# Side-chain changes in a nanobody designed against a CheY-like response regulator

The target was a CheY-like response regulator from Cytophaga: MSKEIHFLLIDDDEDDREFFQFALEDINRNIGYTGVESGYDALHLLKNGPQPDYIFLDLNMPGMSGRECLMELKKDRVFSHIPVIIFSTSSDPYDREETKKLGAIDFITKPTKTSELVKSLNTFLSNHLSPKI

The starting nanobody was: QVQLVESGGGLVQPGGRLRLSCAASGFDLSKFRRQWYRQSPGTERELVAAIGGSGRYTDYGDSVKGRFTISRDNAKTTVYLEMNSLKPEDTATYYCSARNLKVHYWGRGTQVTVSS

A model of the two together, with the target as the first chain:
């Protein structure tokens, strides 16, 4: 029996949250999904509910930026173990290296097509999950 | 019980146009992704178009891009497919669907035939 894998997306852009959900709906796995629009909402959710298996985090958000949110997540001993993947329009190698130093485990540049996002997420799942018997 | 009912199919000449409708009842599907699929005999069902709950995000199969348009009217719980510049290759049974990550509902389909 497969365990449900839970993804949390932190992204202020409703279109990007819908885009992410569209891609997940095309993946042939049992995936739970929660989208939130700010780092503050994410931290509140994490304190008051079940923790996700993976956090996907946009870098460019108003208020608490993605970098600030990543630092808060990794600073807190309760949340620091949750893997964080950057999900950003940036293709700048500096952003990839900086976020890795801050504790992100991967960096996915947002594609423009649903089929490309499905491929990226399937690659991510293959790289970061063990096969289950 | 959720029901999806397609309408607007029929026989049309090449280069013609049709508008398909899919009315939903039995549950509030306003936040569900709505889709059109099609299937010809002897082929696998293929995605034609999809639209998100807000109506802002859409996606299309490569063979229909630029010719077909999906839209939705949540007040009427209805999704539409405007089909222009129809080709014989578009001949198929067209199914609407509604889904989220847990469930996938299907209509019974409507026939579209593009022939002289």
């Amino acid at each position: 029996m497969s365990k449900e894998i839970h993804f949390l997306l932190i992204d202020d852009d409703e279109d990007d949250r819908e885009f992410f959900q569209f891609a997940l709906e095309d993946i042939n796995r049992n995936i739970g999904y929660t989208g939130v629009e700010s780092g503050y909402d994410a931290l509140h959710l994490l304190k008051n509910g079940p923790q996700p298996d993976y956090i996907f985090l946009d870098l460019n958000m108003p208020g608490m930026s993605g970098r600030e949110c990543l630092m808060e997540l990794k600073k807190d001993r309760v949340f620091s173990h949750i893997p964080v993947i950057i999900f950003s329009t940036s293709s700048d190698p500096y952003d990839r290296e900086e976020t890795k130093k801050l504790g992100a485990i991967d960096f996915i540049t947002k594609p423009t097509k649903t089929s490309e996002l499905v491929k990226s997420l399937n690659t991510f799942l293959s790289n970061h999950l063990s096969p289950k018997i | 019980q959720v029901q999806l009912v397609e309408s607007g199919g029929g026989l049309v000449q090449p280069g013609g146009r049709l508008r398909l409708s899919c009315a939903a009842s039995g549950f509030d599907l306003s936040k569900f992704r709505r889709q059109w699929y099609r299937q010809s005999p002897g082929t696998e069902r293929e995605l034609v178009a999809a639209i998100g709950g807000s109506g802002r995000y859409t996606d299309y199969g490569d063979s229909v891009k630029g010719r077909f348009t999906i839209s939705r009217d949540n007040a009427k719980t209805t999704v539409y497919l405007e089909m222009n510049s129809l080709k014989p290759e578009d001949t198929a049974t067209y199914y609407c669907s509604a889904r989220n990550l847990k469930v996938h509902y299907w209509g019974r389909g409507t026939q579209v035939t593009v022939s002289s």

The site was a largely helical surface where the target's acidic Asp15, Glu18, Glu25 and Asp26 lay alongside Phe19, Phe22 and Leu24, with Tyr33 on a nearby strand. All structures and outcomes here were computed, and binding was never measured. Residues are numbered sequentially along each chain, not by an antibody scheme. Every change was made in the nanobody, starting from the running best.

## Ile51Leu/Ser54Ala

In CDR2, Ile51 grazed the target's Phe22, and Ser54 hydrogen-bonded to its Glu18. The variant came out far behind the starting design in the prediction and could not be placed reliably. Alanine lacks a hydroxyl to offer Glu18, which may have contributed.

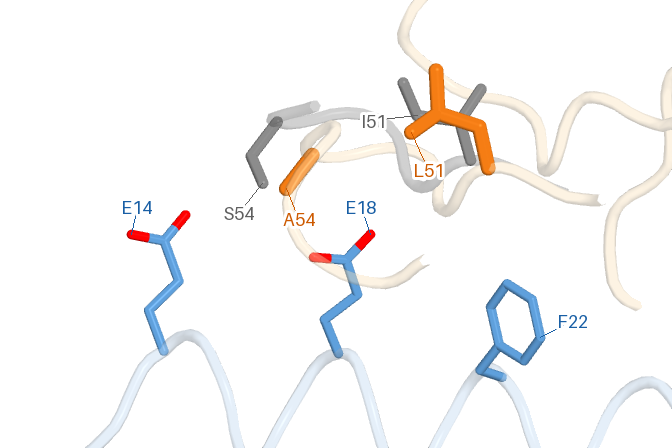
Ser54Ala and Ile51Leu near target Glu14, Glu18 and Phe22, with old side chains gray, new ones orange and target residues blue. Only one of the repeated predictions is pictured each time, with dashes for its possible hydrogen bonds; the text counts only contacts that most of the models share.

## Gly52Leu/Arg56Ser/Asn100His

Gly52 lay lightly against the target's Glu18 and Phe22, Arg56 formed salt bridges with Glu14 and Asp15, and Asn100 in CDR3 brushed Glu25. Predicted binding was much weaker, with no dependable complex. Crowding at 52 and lost charge at 56 were both plausible causes.

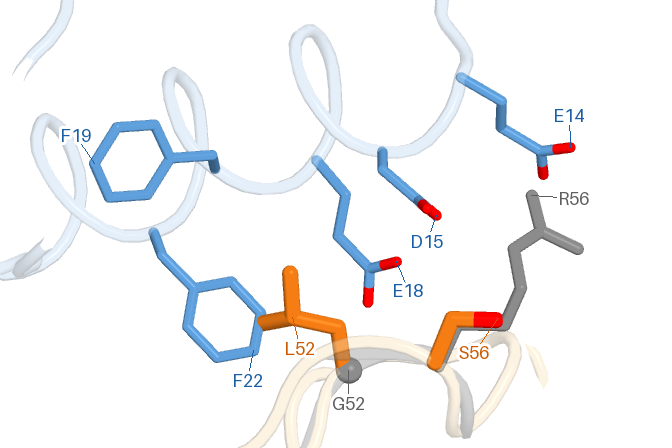
Gly52Leu and Arg56Ser, overlaid on the earlier pose, near target Glu14, Asp15, Glu18 and Phe22.

## Gly52Phe/Leu101Ile

Gly52 was changed along with Leu101, which rested against the target's Leu24, Glu25 and Tyr33. This variant was expected to be a much weaker binder, and its placement was uncertain. The ring may have been too large, or isoleucine's branching may have fitted poorly.

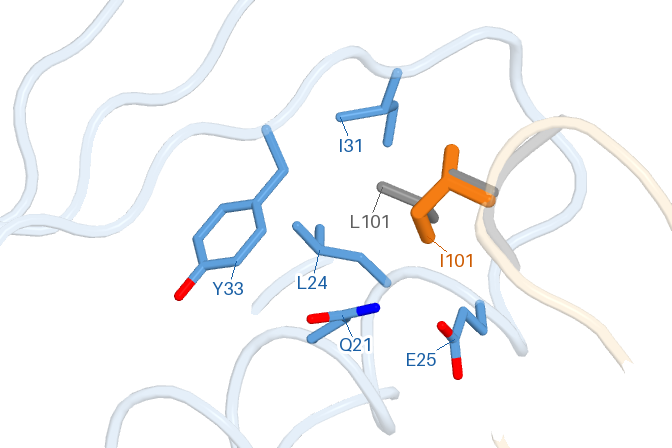
Leu101Ile, overlaid on the earlier pose, near target Leu24, Glu25 and Tyr33.

## Asn100Lys/Leu101Gly

Both changes fell in CDR3, where Asn100 skimmed the target's Glu25 and Leu101 covered Leu24 and Tyr33. The prediction put the variant far behind, without a trustworthy pose. Glycine probably surrendered hydrophobic contact that an extra positive charge could not replace.

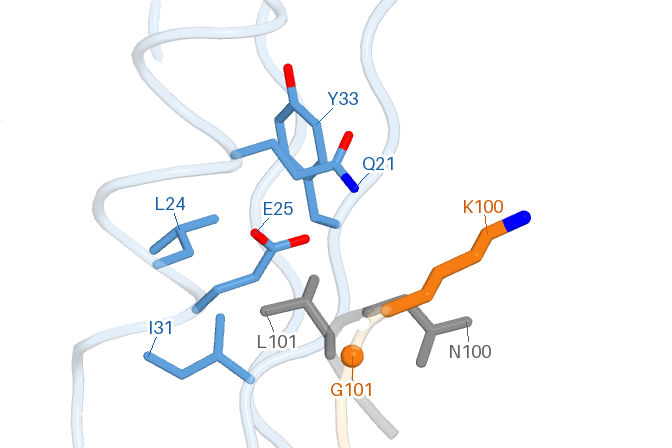
Leu101Gly and Asn100Lys, overlaid on the earlier pose, near target Leu24, Glu25 and Tyr33.

## Gly52Ile/Gly53Asn

Gly52 sat close to the target's Glu18 and Phe22, while the backbone of Gly53 hydrogen-bonded to Glu18. Much weaker binding was predicted, and no clear arrangement emerged. Replacing both glycines may have crowded the helix or restricted the loop.

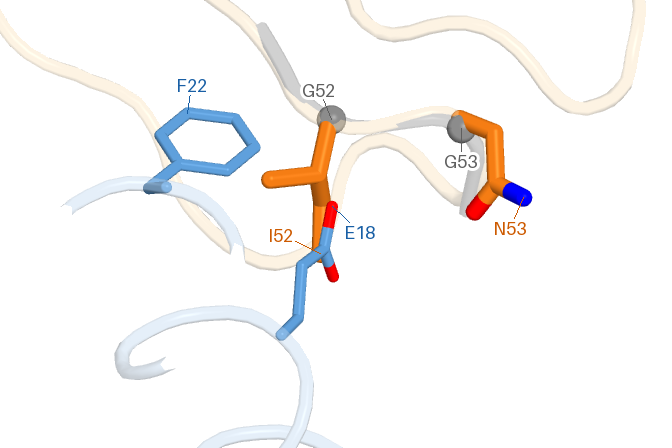
Gly52Ile and Gly53Asn, overlaid on the earlier pose, near target Glu18 and Phe22.

## Arg33Lys/Gly53Asp/Arg56Asn

Arg33 in CDR1 hydrogen-bonded to the backbone of the target's Phe22 and paired with Glu25 and Asp26. Gly53 bonded to Glu18, and Arg56 paired with Glu14 and Asp15. The variant came out behind in the prediction and lacked a reliable pose. Adding an acid while removing a base probably suited this acidic surface poorly.

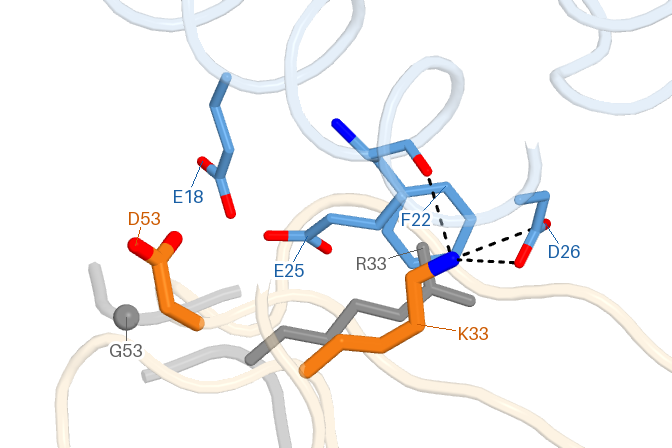
Arg33Lys and Gly53Asp near target Glu18, Phe22, Glu25 and Asp26.

## Gly52Ser/Thr58Ile/Asp59Thr

In CDR2, Gly52 made only glancing contact, Thr58 made no steady contact, and Asp59 hydrogen-bonded to the target's Thr114. Predicted binding was much stronger, and all three changes entered the running best.

Ser52 hydrogen-bonded to the target's Glu18 and fitted against both it and Phe22. Thr59 exchanged the Thr114 bond for contact with Phe22, which Ile58 just reached. A small hydroxyl beside the carboxylate, fuller cover of the ring and less negative charge could all have helped, but their shares could not be separated.

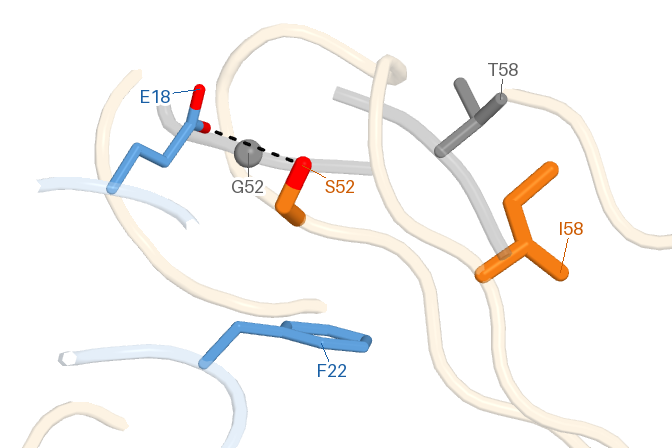
Gly52Ser and Thr58Ile near target Glu18 and Phe22.

## Thr59Asn/Arg99Tyr/Lys102Arg

Thr59 leaned on the target's Phe22. In CDR3, Arg99 hydrogen-bonded to the backbone of Glu25, and Lys102 formed a salt bridge with Glu4. The variant fell far behind in the prediction, with its position unresolved. Losing Arg99's long, charged donor or Thr59's methyl group may have been responsible.

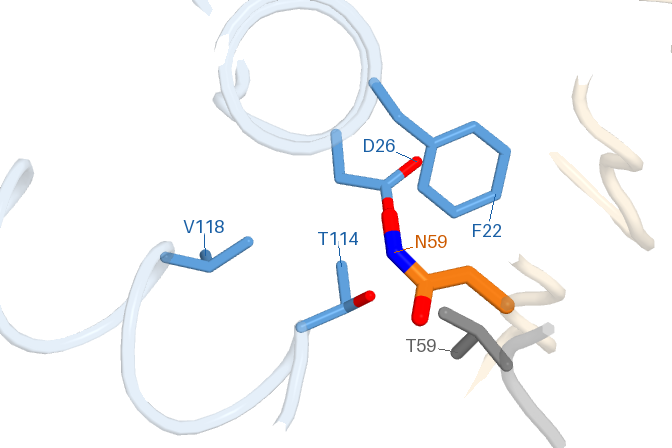
Thr59Asn near target Phe22, Asp26 and Thr114.

## Arg33Thr/Ile51Pro/Tyr57Phe

Arg33 engaged the target's Phe22, Glu25 and Asp26, and Ile51 grazed Phe22. Tyr57 lay against Glu18, Phe19 and Phe22 and hydrogen-bonded to the backbone of Asp15. A much weaker binder was expected, and no credible complex formed. The changes removed a charge and a hydroxyl, and proline may also have distorted CDR2.

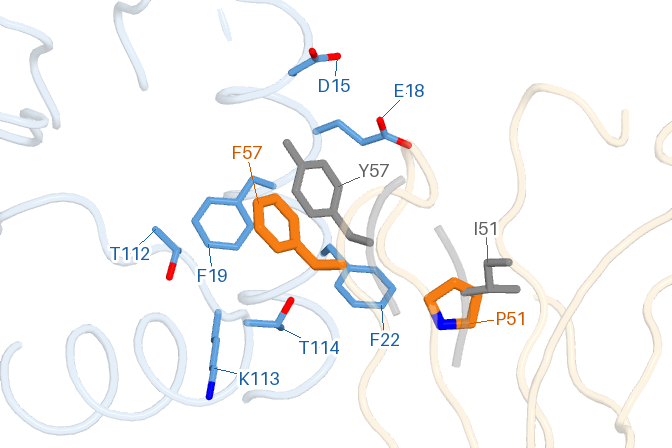
Tyr57Phe and Ile51Pro, overlaid on the earlier pose, near target Asp15, Phe19 and Phe22.

## Ser52Arg/Ser54Tyr/Thr59Ile

Both serines hydrogen-bonded to the target's Glu18, while Thr59 touched Phe22. Predicted binding was far weaker, and the pose was doubtful. All three replacements were larger, suggesting that CDR2 could no longer approach the helix closely.

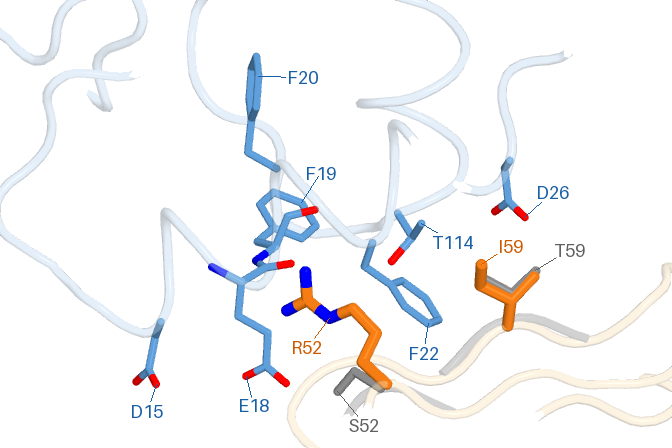
Ser52Arg and Thr59Ile, overlaid on the earlier pose, near target Glu18, Phe22 and Thr114.

## Gly53Tyr/Tyr57Trp

Gly53 met the target's Glu18 through its backbone, while Tyr57 bonded to the Asp15 backbone and covered Glu18, Phe19 and Phe22. The variant came out ahead in the prediction and became the running best.

Tyr53 kept the backbone bond and added side-chain contact with Glu18. Trp57 retained tyrosine's contacts, including the hydrogen bond, which its indole NH could supply. Broader aromatic cover may have outweighed the accompanying loss of the salt bridge between Lys102 and the target's Glu4.

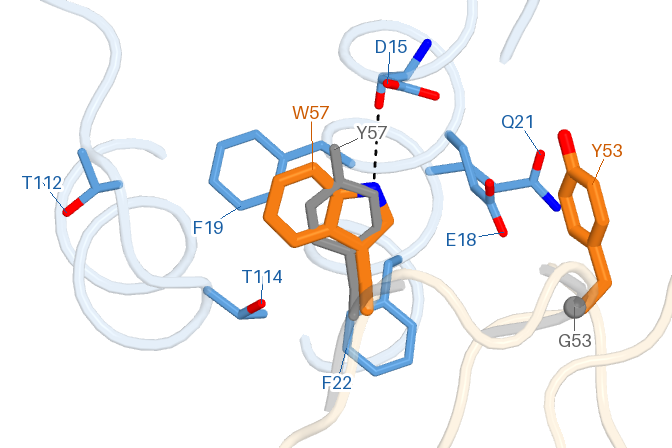
Tyr57Trp and Gly53Tyr near target Asp15, Glu18, Phe19 and Phe22.

## Ser52Gly/Trp57Tyr

These changes restored two starting residues. Ser52 had bonded to the target's Glu18, and Trp57 had spanned Asp15, Glu18, Phe19 and Phe22. The result was expected to be a weaker binder.

Gly52 lost the hydrogen bond and made only faint contact, while Tyr57 kept tryptophan's partners and also reached Thr114. The nanobody's Lys31 gained a salt bridge to Glu14, but Arg56 lost one to Glu18. Looser hold on Glu18 was a likely explanation, although the smaller ring may also have mattered.

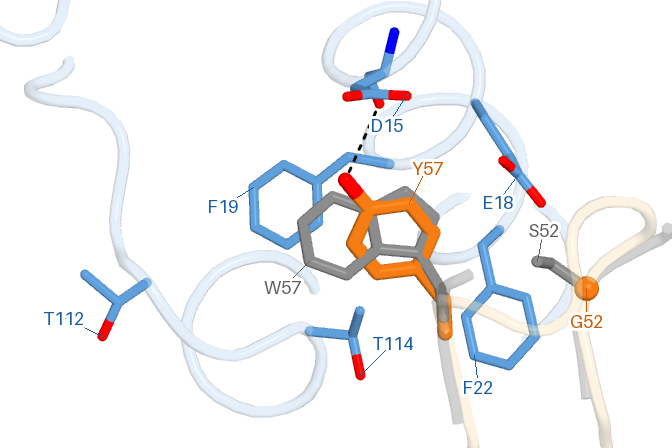
Trp57Tyr and Ser52Gly near target Asp15, Glu18, Phe19 and Phe22.

## Ala50Lys/Thr59Val/Leu101Ala

Ala50 and Thr59 both touched the target's Phe22, and Leu101 lay on Leu24, Glu25 and Tyr33. The prediction placed this variant far behind and gave it no settled position. Lysine may have crowded Phe22, while alanine was probably too short to replace leucine.

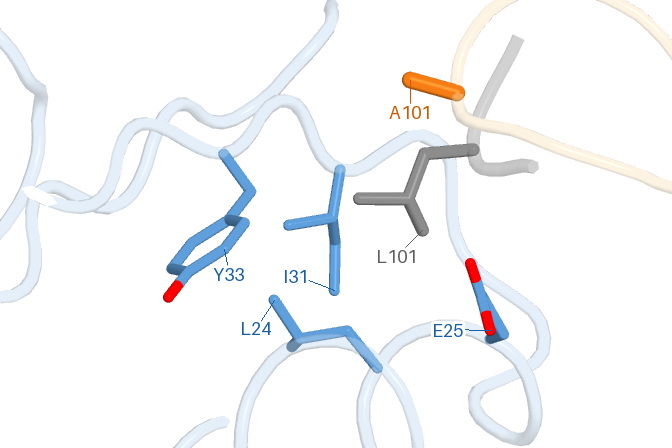
Leu101Ala, overlaid on the earlier pose, near target Leu24, Glu25 and Tyr33.

## Ser52Leu/Ile58Val/Leu101Phe

Ser52 bonded to the target's Glu18, Ile58 brushed Phe22 and Thr114, and Leu101 sat against Leu24, Glu25 and Tyr33. Binding was predicted to be much weaker, with no reliable pose. Leucine at 52 replaced a hydrogen-bond donor with bulk, and phenylalanine may have been too large at 101.

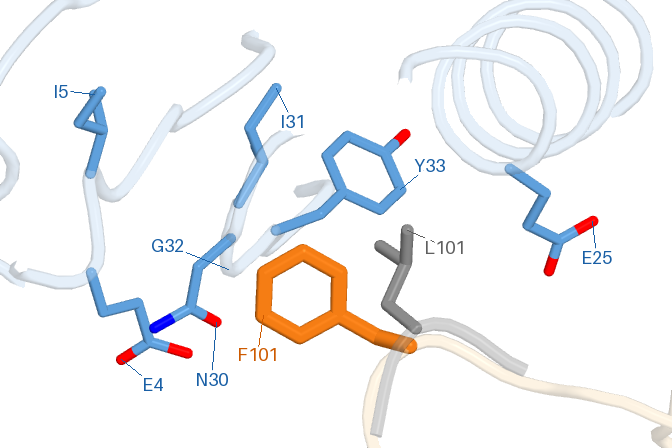
Leu101Phe, overlaid on the earlier pose, near target Glu25, Ile31 and Tyr33.

## Arg33Lys/Tyr53Trp/Trp57Phe

Arg33 engaged the target's Phe22, Glu25 and Asp26, Tyr53 held Glu18, and Trp57 bonded to the Asp15 backbone beside Phe19 and Phe22. This variant came out behind in the prediction.

Lys33 preserved arginine's contacts and added a salt bridge to Glu25, and Arg56 gained one to Glu14. Trp53 still bonded to Glu18, though no longer through its backbone. Phe57 kept the aromatic contacts but could not bond to Asp15, and Thr59 left Phe22. These losses apparently outweighed the new charge pairs.

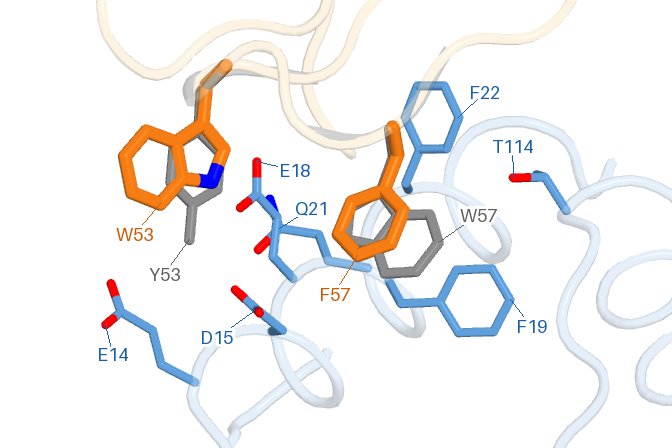
Trp57Phe and Tyr53Trp near target Asp15, Glu18, Phe19 and Phe22.

## Arg33His/Gly55His/Thr59Leu

Arg33 paired with the target's Asp26 and contacted Phe22 and Glu25, Gly55 skimmed Glu18, and Thr59 touched Phe22. The variant was expected to be a far weaker binder and could not be positioned with confidence. Histidine, shorter and mostly uncharged, was probably a poor substitute for arginine, and the other changes added bulk.

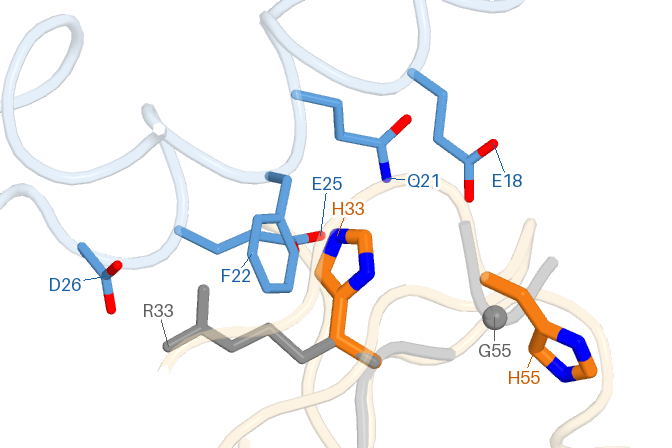
Arg33His and Gly55His, overlaid on the earlier pose, near target Glu18, Phe22, Glu25 and Asp26.

## Ser52Arg/Ser54Ala/Trp57Phe

The serines hydrogen-bonded to the target's Glu18, and Trp57 to the backbone of Asp15. Predicted binding was much weaker, leaving no dependable model of the complex. The original side-chain donors were all gone, and arginine, despite its complementary charge, probably lacked room at 52.

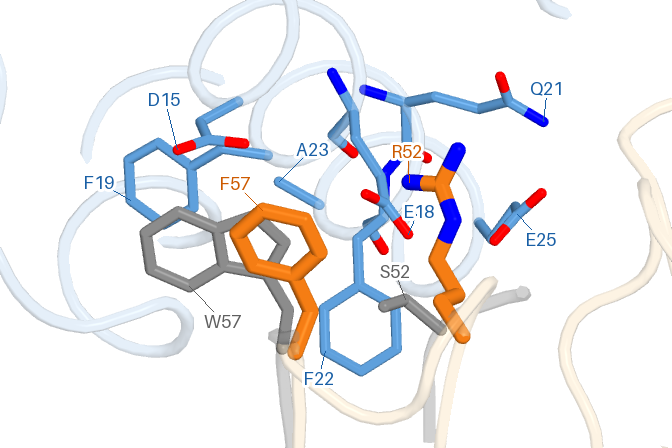
Trp57Phe and Ser52Arg, overlaid on the earlier pose, near target Asp15, Glu18 and Phe22.

## Tyr53Phe/Arg56Tyr

Tyr53 lay against the target's Glu18 and bonded to it through the backbone, while Arg56 formed salt bridges with Asp15 and Glu18. The variant came out far behind in the prediction, its placement uncertain. Lost charge at 56 seemed the likelier cause, since Tyr53's hydroxyl had no evident bonding partner.

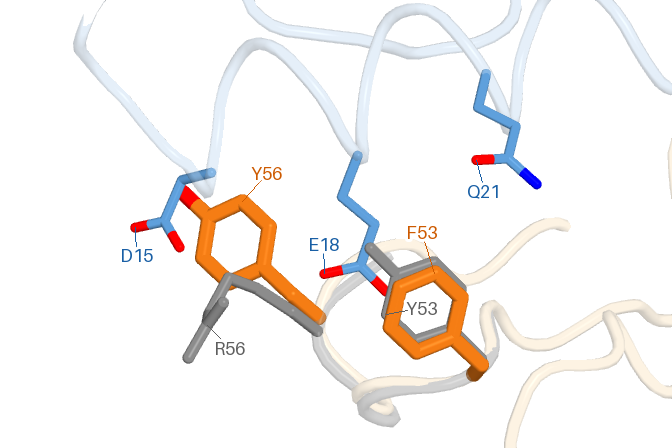
Tyr53Phe and Arg56Tyr, overlaid on the earlier pose, near target Asp15, Glu18 and Gln21.

## The final design

The best design carried Gly52Ser/Gly53Tyr/Tyr57Trp/Thr58Ile/Asp59Thr, all in CDR2. It was expected to be a much stronger binder than the starting nanobody, although its modelled interface was only moderately confident.

Its sequence was: QVQLVESGGGLVQPGGRLRLSCAASGFDLSKFRRQWYRQSPGTERELVAAISYSGRWITYGDSVKGRFTISRDNAKTTVYLEMNSLKPEDTATYYCSARNLKVHYWGRGTQVTVSS

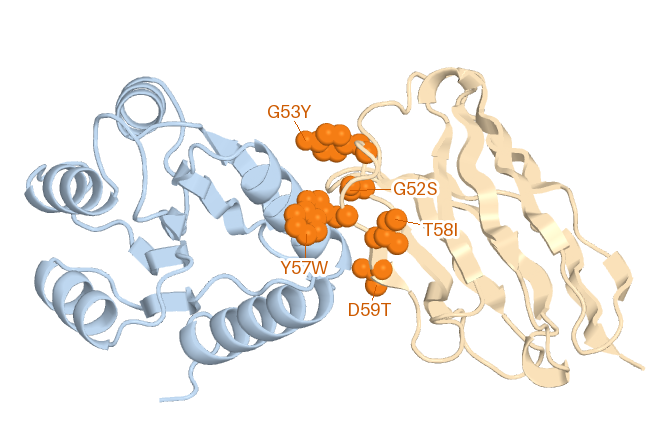
The final complex, with the target pale blue, the nanobody pale orange and side chains that differ from the start as orange spheres.

## What the predictions favored

The interface centered on the target's Glu18 and Phe22. Around Glu18, the predictions favored small hydroxyl side chains at nanobody positions 52 and 54, with tyrosine at 53. At 57 they favored an aromatic hydrogen-bond donor, tryptophan in the best design, able to cover Phe19 and Phe22 while bonding to the Asp15 backbone. Compact Ala50 and Thr59 completed the cover of Phe22.

Arginines at 33, 56 and 99 engaged the target's acidic residues and backbone, while Leu101 suited the patch formed by Leu24, Glu25 and Tyr33.

The predictions argued against bulk at 52, loss of the hydroxyl at 54, phenylalanine at 57, and replacing those arginines, Thr59 or Leu101. Because every variant combined changes, these preferences remain inferences from recurring patterns.